The target is the ribonuclease VapC from a Caldilineaceae bacterium.

Target sequence: MADSRICVDTDIVVDYLQGKHDAFINAILRFDACITSITLFELESVATLTTRQTQLLYQVYLAVNTLPFDDEAARHTARIMKEHRANERQLGLNDALVAGICVAAQVPLLTRKVRSFRYVEDLQVITPEDLAEI

Starting antibody Fv, numbered sequentially along each chain: VH: EVQLQQSGAELVKPGASVKLSCTASGFTFTFYAMHWVKQRPEQGLEWIGRIVPMKDDTKYDPKFQGKATITADTSSNSAYLQLSSLTSEDTAVYYCSRQDIGRALEYWGQGTLVTVSA VL: DIQMTQSPSSLSASLGGKVTITCKASQDINERLAWYQHKPGKGPRLLIHYADVLRPGIPSRFSGSGSGRDYSFSISNLEPEDIATYYCLQYYGLMTFGGGTKLEIK

Folding the sequences together gives this model.
């Protein structure tokens, strides 16, 4: 099988922790699911989780691999940010880092935030609705 | 660079069937669909349907249900469009296109002319 | 089944001028709207996707805008090479092309 990895953005994991399970469950059951190290940082930074949400998050970490922010990811992040500035387009730093990691790993991103990533030309963005079509 | 190569022009009789092929090279992503589009000069572009090869899942515009059958062969990176019970209304250029899921139809073949003539 | 109403069906404009083409969807398509240029003998060329994002290599005189159900496409500083038929495409659901707009330059 060719590479079937899909990278799950923070918003999809948060949906899962809040009982909106379908997108995350489909990702881990049908694909080789990943998160970025930035998503790991964001999830670990959540101030309050219930006991149940903490258990669910532990299950997430068991189910996925974490993509690193390495030298290649840094170069892509820098390029993406320069392209956005040159065209007077905004992209938040964490989103730029996530995009850079996914581009470096050549992995599509599962997220609801299409508008955040629409100008990242070499990133395939997949929504939960798109995932249902696969 | 994704490139799509379509099979050659077809001249066929009414009532026959024809099978067109589209072969892709230069893949960059795993999550894609292959689409077929009909072009007639006076009718513009019409979406026929698509296949998601990973799932072997097809969907069609209702106007082409029963007329068109889309298949794929992942081992050869090919998609096929079969048109049945041909009439003069089927005379058109047929394009294949590759969609990276979540995006628009970005990559297009050169088109295949099908002419239905008695 | 999402329907796309594209207008006008044809238009004629002068070199250096500006034209605007519209597409209206039968429902909210969440900016999943693309614009294509189609010339005889060639496959369609993607100009814009996500309603307003220019593809690499497409001149900045092409632009798109819109949200919800209502979308616009404009060409400024018209050049002879812009003679073509233009189509919108919704890709939110099962894909649907607009009826097309034939552009002539007088």
């Amino acid at each position: 099988m060719a590479d079937s990895r899909i990278c799950v953005d923070t918003d999809i994991v948060v949906d899962y922790l809040q009982g909106k399970h379908d997108a995350f469950i489909n990702a881990i059951l049908r694909f080789d699911a990943c998160i970025t190290s930035i998503t790991l940082f964001e999830l670990e930074s959540v101030a309050t989780l219930t006991t149940r949400q903490t258990q669910l998050l532990y299950q997430v970490y068991l189910a996925v691999n974490t993509l690193p922010f390495d030298d290649e990811a840094a170069r892509h992040t820098a390029r993406i940010m320069k392209e956005h500035r040159a065209n007077e387009r905004q992209l938040g730093l964490n989103d730029a880092l996530v995009a850079g990691i996914c581009v470096a790993a050549q992995v599509p991103l599962l997220t609801r935030k299409v508008r955040s990533f629409r100008y990242v030309e070499d990133l395939q963005v997949i929504t939960p609705e798109d995932l249902a079509e696969i | 660079e994704v490139q799509l190569q379509q099979s050659g022009a077809e001249l066929v009789k009414p009532g026959a069937s024809v099978k067109l092929s589209c072969t892709a090279s230069g893949f960059t992503f795993t999550f894609y669909a292959m689409h077929w589009v009909k072009q007639r000069p006076e009718q513009g572009l019409e979406w026929i349907g698509r296949i998601v090869p990973m799932k072997d899942d097809t969907k069609y515009d209702p106007k082409f249900q029963g007329k068109a059958t889309i298949t794929a062969d992942t081992s050869s990176n090919s998609a096929y469009l079969q048109l049945s019970s041909l009439t003069s209304e089927d005379t058109a250029v047929y394009y294949c296109s590759r969609q990276d899921i979540g995006r628009a139809l970005e990559y297009w073949g050169q088109g295949t002319l099908v002419t239905v003539s008695a | 089944d999402i329907q796309m109403t594209q207008s006008p069906s044809s238009l004629s404009a002068s070199l250096g001028g500006k034209v605007t083409i519209t597409c209206k969807a039968s429902q909210d398509i969440n900016e999943r709207l693309a614009w294509y240029q189609h010339k005889p003998g060639k496959g369609p060329r993607l100009l814009i996707h996500y309603a307003d994002v220019l593809r690499p290599g497409i001149p900045s005189r092409f632009s798109g805008s819109g949200s919800g159900r209502d979308y616009s496409f404009s060409i400024s500083n018209l050049e002879p090479e812009d003679i073509a038929t233009y189509y919108c495409l919704q890709y939110y659901g099962l894909m649907t092309f607009g009826g097309g707009t034939k552009l002539e330059i007088k």

Every structure and binding outcome described here comes from a predictive model, and none has been measured.

The first mutant combines VH Gly102 to Ser with VL Val53 to Lys, and is predicted to bind much more weakly than the starting design. VH Gly102, in CDR-H3, grazes the target's Val125 and Asp130, while VL Val53, in CDR-L2, rests against its Arg118 and Tyr119. The model cannot place the mutant reliably. A lysine beside an arginine may be repelled, and a serine may crowd a spot that suits glycine, but the two effects cannot be separated.

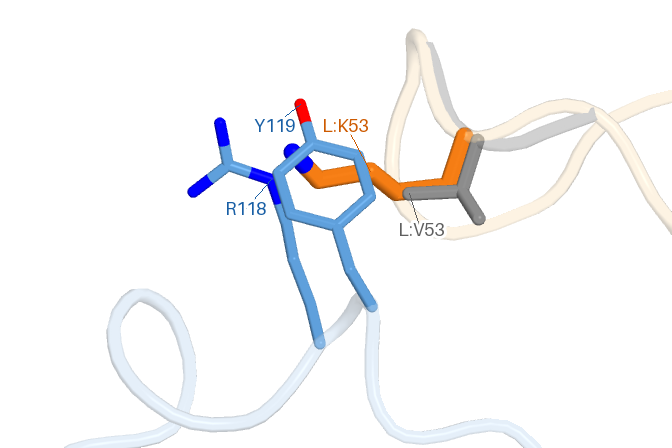
VL Val53 to Lys near target Arg118 and Tyr119, with the mutant laid onto the earlier pose, the old side chain gray, the new one orange and target residues blue. Only one of the repeated predictions is pictured each time, with dashes for its possible hydrogen bonds; only those that persist from model to model count as bonds in the text.

VH Val52 to Met together with VL Tyr50 to Glu comes out far behind in the prediction. The valine, in CDR-H2, lies against target Ile134, and the tyrosine, in CDR-L2, against target Val114 and Arg118. Glutamate might seem a natural partner for that arginine, but it gives up a broad ring that can cover nonpolar atoms. With no trustworthy pose, the longer methionine is just as much a suspect.

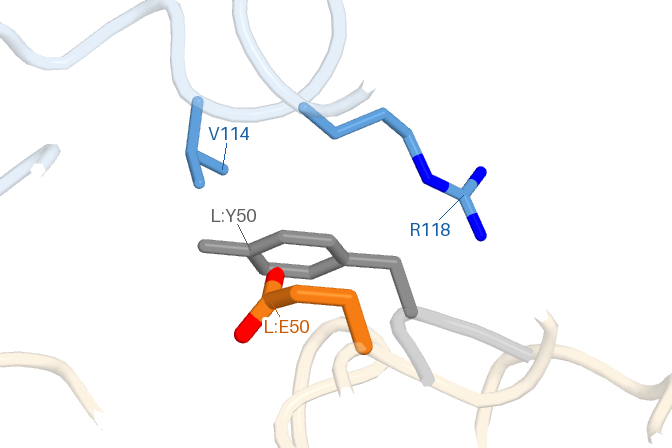
VL Tyr50 to Glu, shown with target Val114 and Arg118.

With VH Thr30 to Val and VH Lys55 to Arg, the design is predicted to bind better, and this mutant becomes the incumbent. In CDR-H1, the threonine touches target Ala2 and Asp3 and hydrogen-bonds to the Asp3 backbone, whereas valine only brushes Ser4 and Gln124. In CDR-H2, arginine does what lysine did, packing against target Ile134 and bonding to its backbone while sitting near the like charge of Arg30. VH Lys59 also loses its salt bridge to target Glu133. These contacts do not explain the gain.

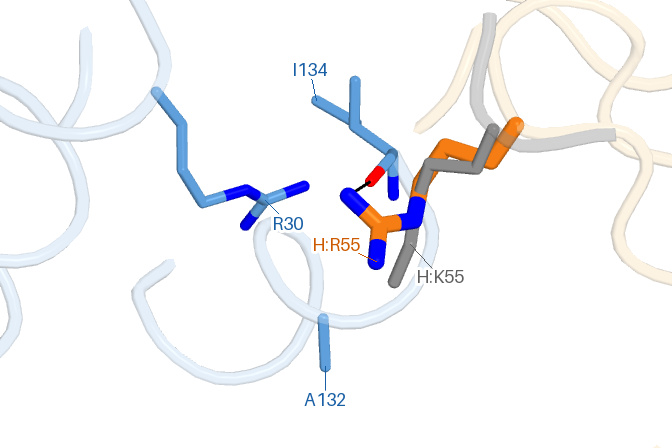
VH Lys55 to Arg, shown with target Arg30, Ala132 and Ile134.

On its own, VH Gly102 to Asp is computed to be strongly unfavorable. No dependable pose remains. Since the glycine lies close to target Val125 and Asp130, aspartate probably brings both bulk and a repelling charge into a small space. The loop may also need a backbone shape that glycine adopts most easily, which would fit the earlier serine mutant too.

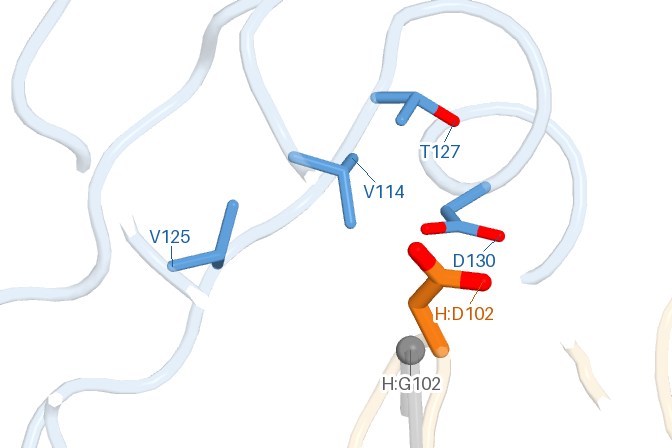
VH Gly102 to Asp laid onto the earlier pose, with target Val114, Val125, Thr127 and Asp130.

Pairing VH Val30 to Lys with VL Arg32 to Leu makes the design much less likely to bind, by the model, and leaves its placement uncertain. VH Val30 has little contact to lose, but VL Arg32, in CDR-L1, forms a salt bridge with target Asp130 that leucine cannot make. Losing that charge pair is a plausible cause, although the new lysine may contribute.

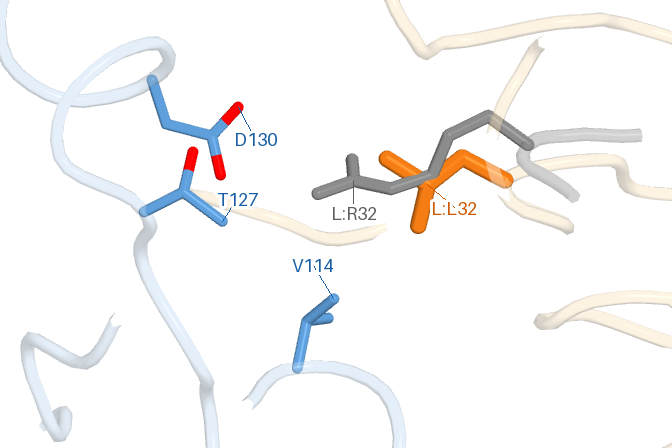
VL Arg32 to Leu, shown with target Val114, Thr127 and Asp130.

The mutant VH Asp57 to Phe is predicted to bind more tightly and takes over as the incumbent. The aspartate, in CDR-H2, has no lasting contact with the target. Phenylalanine lies against target Glu133, and the salt bridge from VH Lys59 to that glutamate returns. The ring probably adds packing surface, while removing a negative charge may leave the lysine freer to pair with the target.

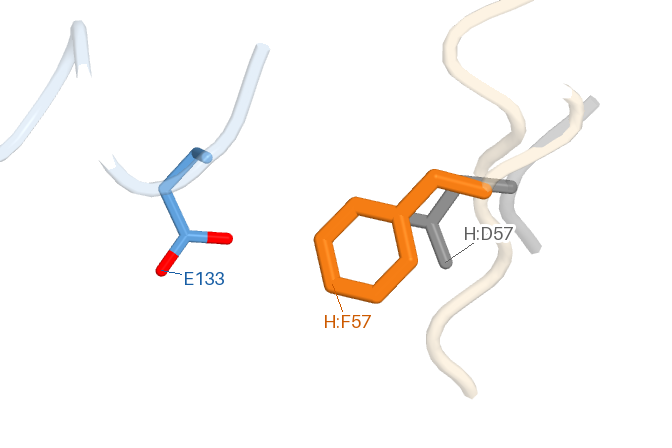
VH Asp57 to Phe, shown with target Glu133.

VH Gly102 to Leu, VH Arg103 to Ser and VL Tyr50 to Phe are together predicted to bind far worse. The model settles on no clear arrangement. In the incumbent, VH Arg103 hydrogen-bonds to the backbone of target Val120, Glu121 and Leu123, a span that serine is too short to cover. Leucine again fills the space left by the glycine, so the mutant says little about the milder loss of the VL Tyr50 hydroxyl beside target Val114 and Arg118.

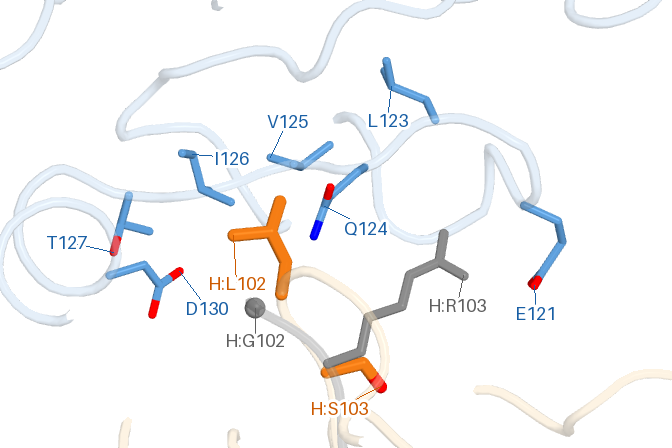
VH Gly102 to Leu and VH Arg103 to Ser laid onto the earlier pose, with target Glu121, Leu123 through Thr127, and Asp130.

A mutant carrying VH Phe57 to Leu, VL Glu31 to Gln and VL Arg32 to Gln falls far behind in the prediction. Leucine scarcely reaches target Glu133, where the ring packed. VL Gln31 still touches and hydrogen-bonds to target Arg115, but the glutamate's salt bridge is gone. VL Arg32, which in this incumbent only skims target Val114 and Thr127, gives way to a glutamine that skims Asp130. Reduced packing and a lost charge pair could both matter.

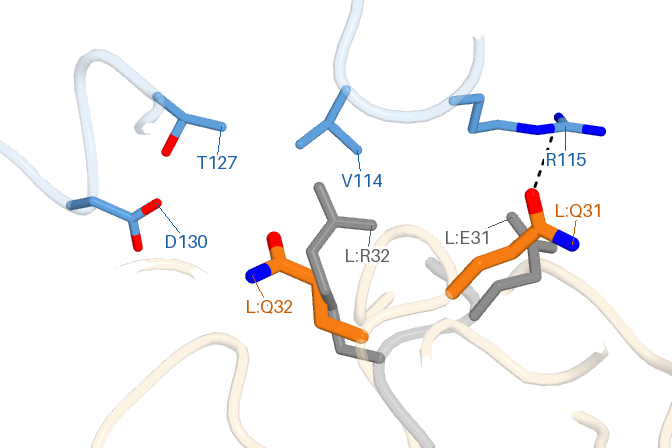
VL Glu31 to Gln and VL Arg32 to Gln, shown with target Val114, Arg115, Thr127 and Asp130.

The single mutation VH Phe29 to Gly is predicted to weaken binding greatly. This CDR-H1 ring lies across target Asp122, Leu123 and Gln124, and without it the model finds no convincing complex. In this incumbent, deleting the side chain presumably leaves that stretch uncovered and may loosen the binder's loop.

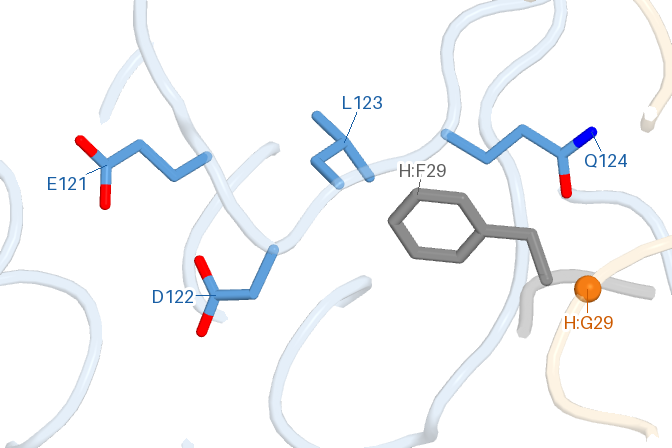
VH Phe29 to Gly, shown with target Glu121, Asp122, Leu123 and Gln124.

VL Arg32 to Met with VL Val53 to Leu is computed to be highly unfavorable, and its pose is unresolved. Methionine removes a charge from a position that now only lightly touches target Val114 and Thr127. Leucine keeps the nonpolar character of valine but reaches farther and may fit poorly against target Arg118 and Tyr119. Neither position has been changed alone, so the cause stays open.

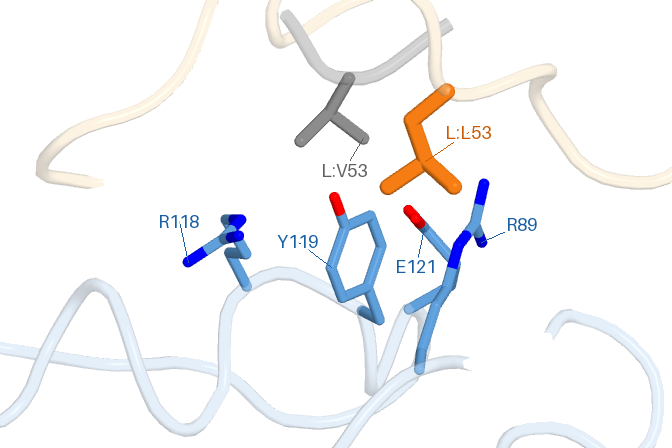
VL Val53 to Leu, shown with target Arg89, Arg118, Tyr119 and Glu121.

Combining VH Asp100 to Ile, VH Arg103 to Lys and VL Glu31 to Gln gives a design that is far less likely to bind, by the model. There is no reliable pose to inspect. VH Asp100 only grazes target Gln124, but the other mutations disturb definite interactions. Lysine keeps the charge of VH Arg103 without the forked guanidinium group that can bond along the target backbone at Val120, Glu121 and Leu123. Glutamine again forfeits the salt bridge to target Arg115.

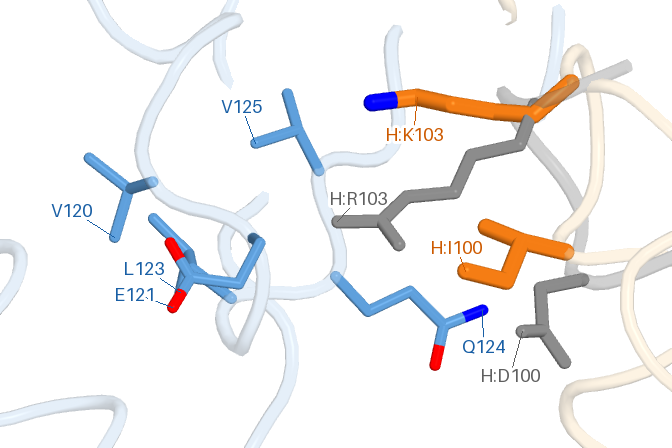
VH Arg103 to Lys and VH Asp100 to Ile, shown with target Val120, Glu121, Leu123, Gln124 and Val125.

VH Ile101 to Phe, in CDR-H3, is predicted to bind much worse. Both residues make a backbone hydrogen bond to target Gln124 and pack against Asp130 and Ile134, and the ring also reaches Glu133. The contacts alone do not account for the drop. A flat, larger side chain may simply fit less well, so touching more of the target need not help.

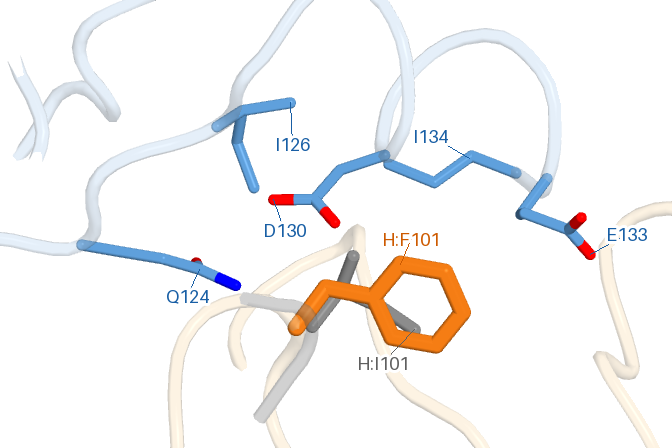
VH Ile101 to Phe, shown with target Gln124, Ile126, Asp130, Glu133 and Ile134.

With VH Met54 to Ile, VH Arg103 to Ser and the framework mutation VL His49 to Asn, predicted binding is much weaker and the docking uncertain. The methionine sits against target Met1 and Phe31, while the histidine hardly touches target Glu121. Serine once more removes the arginine's hydrogen bonds to the target backbone. That is a reasonable suspect, though VH Arg103 has only been changed alongside other residues.

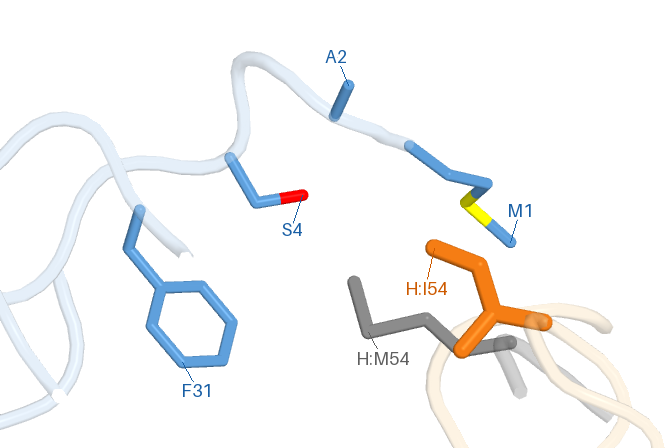
VH Met54 to Ile laid onto the earlier pose, with target Met1, Ala2, Ser4 and Phe31.

VL Arg55 to His comes out behind in the prediction. The arginine, in CDR-L2, forms a salt bridge with target Glu121, whereas the shorter, mostly neutral histidine holds no steady contact. VL Tyr50 gains packing against target Arg115, but this apparently does not make up for the lost charge pair.

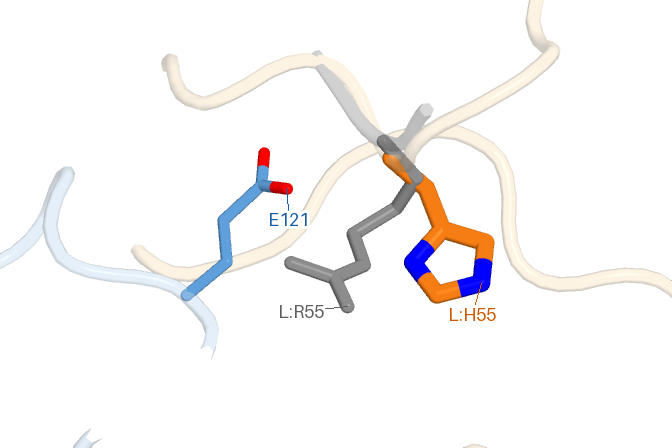
VL Arg55 to His, shown with target Glu121.

The combination of VH Phe29 to Gly, VH Val30 to Thr and VH Asp100 to Tyr is predicted to bind more tightly, and it replaces the incumbent. Glycine gives up the ring's contacts with target Asp122, Leu123 and Gln124. However, tyrosine now packs against Gln124, which aspartate only grazed, and the restored threonine hydrogen-bonds to target Ser4.

Elsewhere, VH Arg103 gains a salt bridge to target Glu121 and loses its bond to the Val120 backbone. VH Arg50 trades its salt bridge with target Glu133 for a bond to that residue's backbone, and VH Ile101 stops packing against target Asp130. Because the glycine mutation was so costly alone, its companions appear to compensate, perhaps with the tyrosine taking over the covering of Gln124. Their separate shares are unknown.

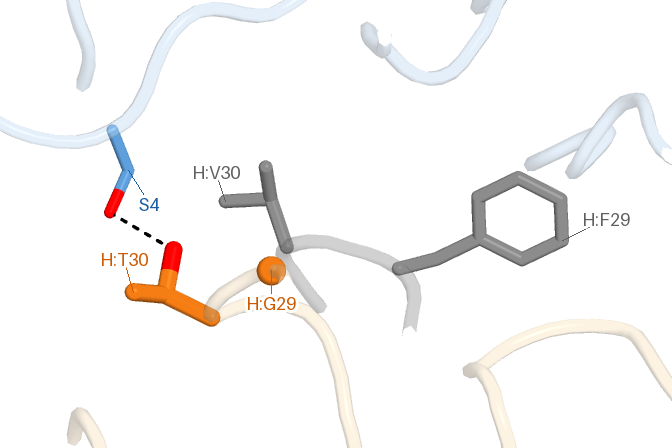
VH Phe29 to Gly and VH Val30 to Thr near target Ser4, with the old binder laid onto the new pose.

VH Met54 to Leu is predicted to bind about as well as the incumbent, which is retained. Leucine preserves the contact with target Phe31 and adds one with Ser4. Either nonpolar side chain seems adequate here, and the extra contact brings no evident benefit.

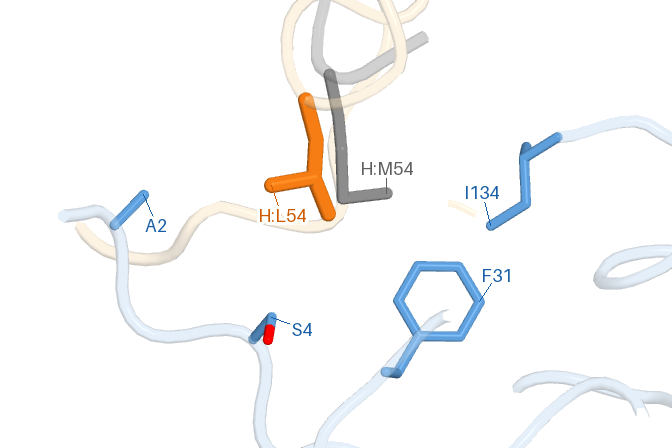
VH Met54 to Leu, shown with target Ala2, Ser4, Phe31 and Ile134.

VH Phe31 to Tyr, VH Ala104 to Val and VL Leu54 to Arg are jointly computed to be very unfavorable. VH Phe31 nestles among target Ser4, Ile6, Phe31, Pro108, Ile126 and Ile134. Tyrosine keeps the backbone bond to target Gln124 and adds hydrogen bonds to the backbone of Ser4 and Arg5, but loses Ile6 and Ile126, suggesting that its hydroxyl displaces the ring from a nonpolar pocket.

VL Leu54 only brushes target Glu121, while its replacement brings a positive charge near target Arg89. Neither residue at VH 104 makes steady contact. VH Arg50 reverts from a backbone bond to a salt bridge with target Glu133, while VH Thr30 loses its bond to target Ser4 and VH Val52 its packing against Ile134. Poorer packing and repulsion may both contribute.

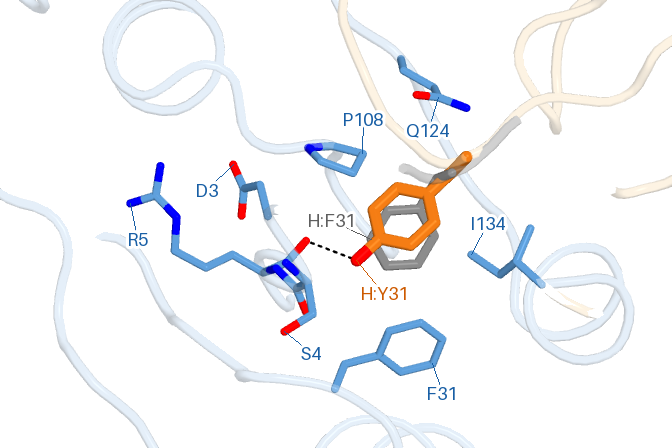
VH Phe31 to Tyr, shown with target Asp3, Ser4, Arg5, Phe31, Pro108, Gln124 and Ile134.

The best design overall carries VH Phe29 to Gly, VH Lys55 to Arg, VH Asp57 to Phe and VH Asp100 to Tyr, with VH Thr30 restored and VL unchanged. It is predicted to bind far better than the starting design, with a confidently modelled interface.

Its sequence: VH: EVQLQQSGAELVKPGASVKLSCTASGFTGTFYAMHWVKQRPEQGLEWIGRIVPMRDFTKYDPKFQGKATITADTSSNSAYLQLSSLTSEDTAVYYCSRQYIGRALEYWGQGTLVTVSA VL: DIQMTQSPSSLSASLGGKVTITCKASQDINERLAWYQHKPGKGPRLLIHYADVLRPGIPSRFSGSGSGRDYSFSISNLEPEDIATYYCLQYYGLMTFGGGTKLEIK

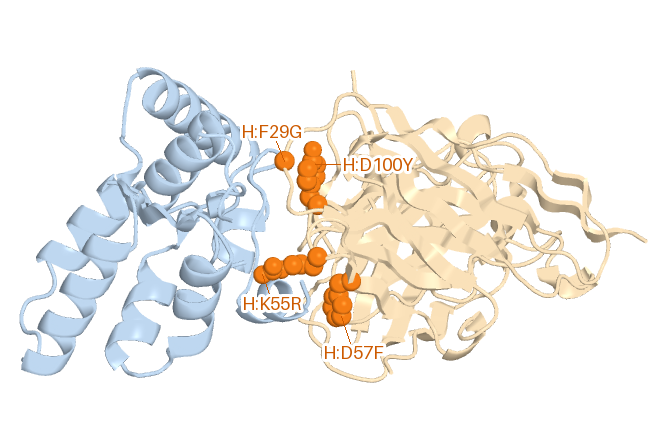
The whole final complex, with the target pale blue, the binder pale orange and the side chains that differ from the start as orange spheres.

Against this target, the predictions favor a well-fitted nonpolar center. VH Phe31 fills the pocket around target Ile6, Phe31, Pro108 and Ile126, VH Val52 and VH Ile101 meet target Ile134, and either methionine or leucine serves at VH 54. The favored designs keep an aromatic ring against target Gln124, from VH Phe29 or VH Tyr100, and benefit from VH Phe57 against target Glu133. VL Tyr50 and VL Val53 cover target Arg118 and its neighbors.

Around that center, the predictions favor complementary charges: VH Lys59 with target Glu133, VH Arg103 and VL Arg55 with Glu121, VL Glu31 with Arg115, VL Arg32 with Asp130, and VL Asp52 with Arg118. Of these, only VL Arg55 is tested alone. The model argues against replacing VH Gly102, putting phenylalanine at VH 101, or removing VH Phe29 without compensation. Less certainly, since the evidence comes from combined mutations, it disfavors a hydroxyl on VH Phe31, a substitute for VH Arg103, and new positive charges in CDR-L2 beside the target's arginines.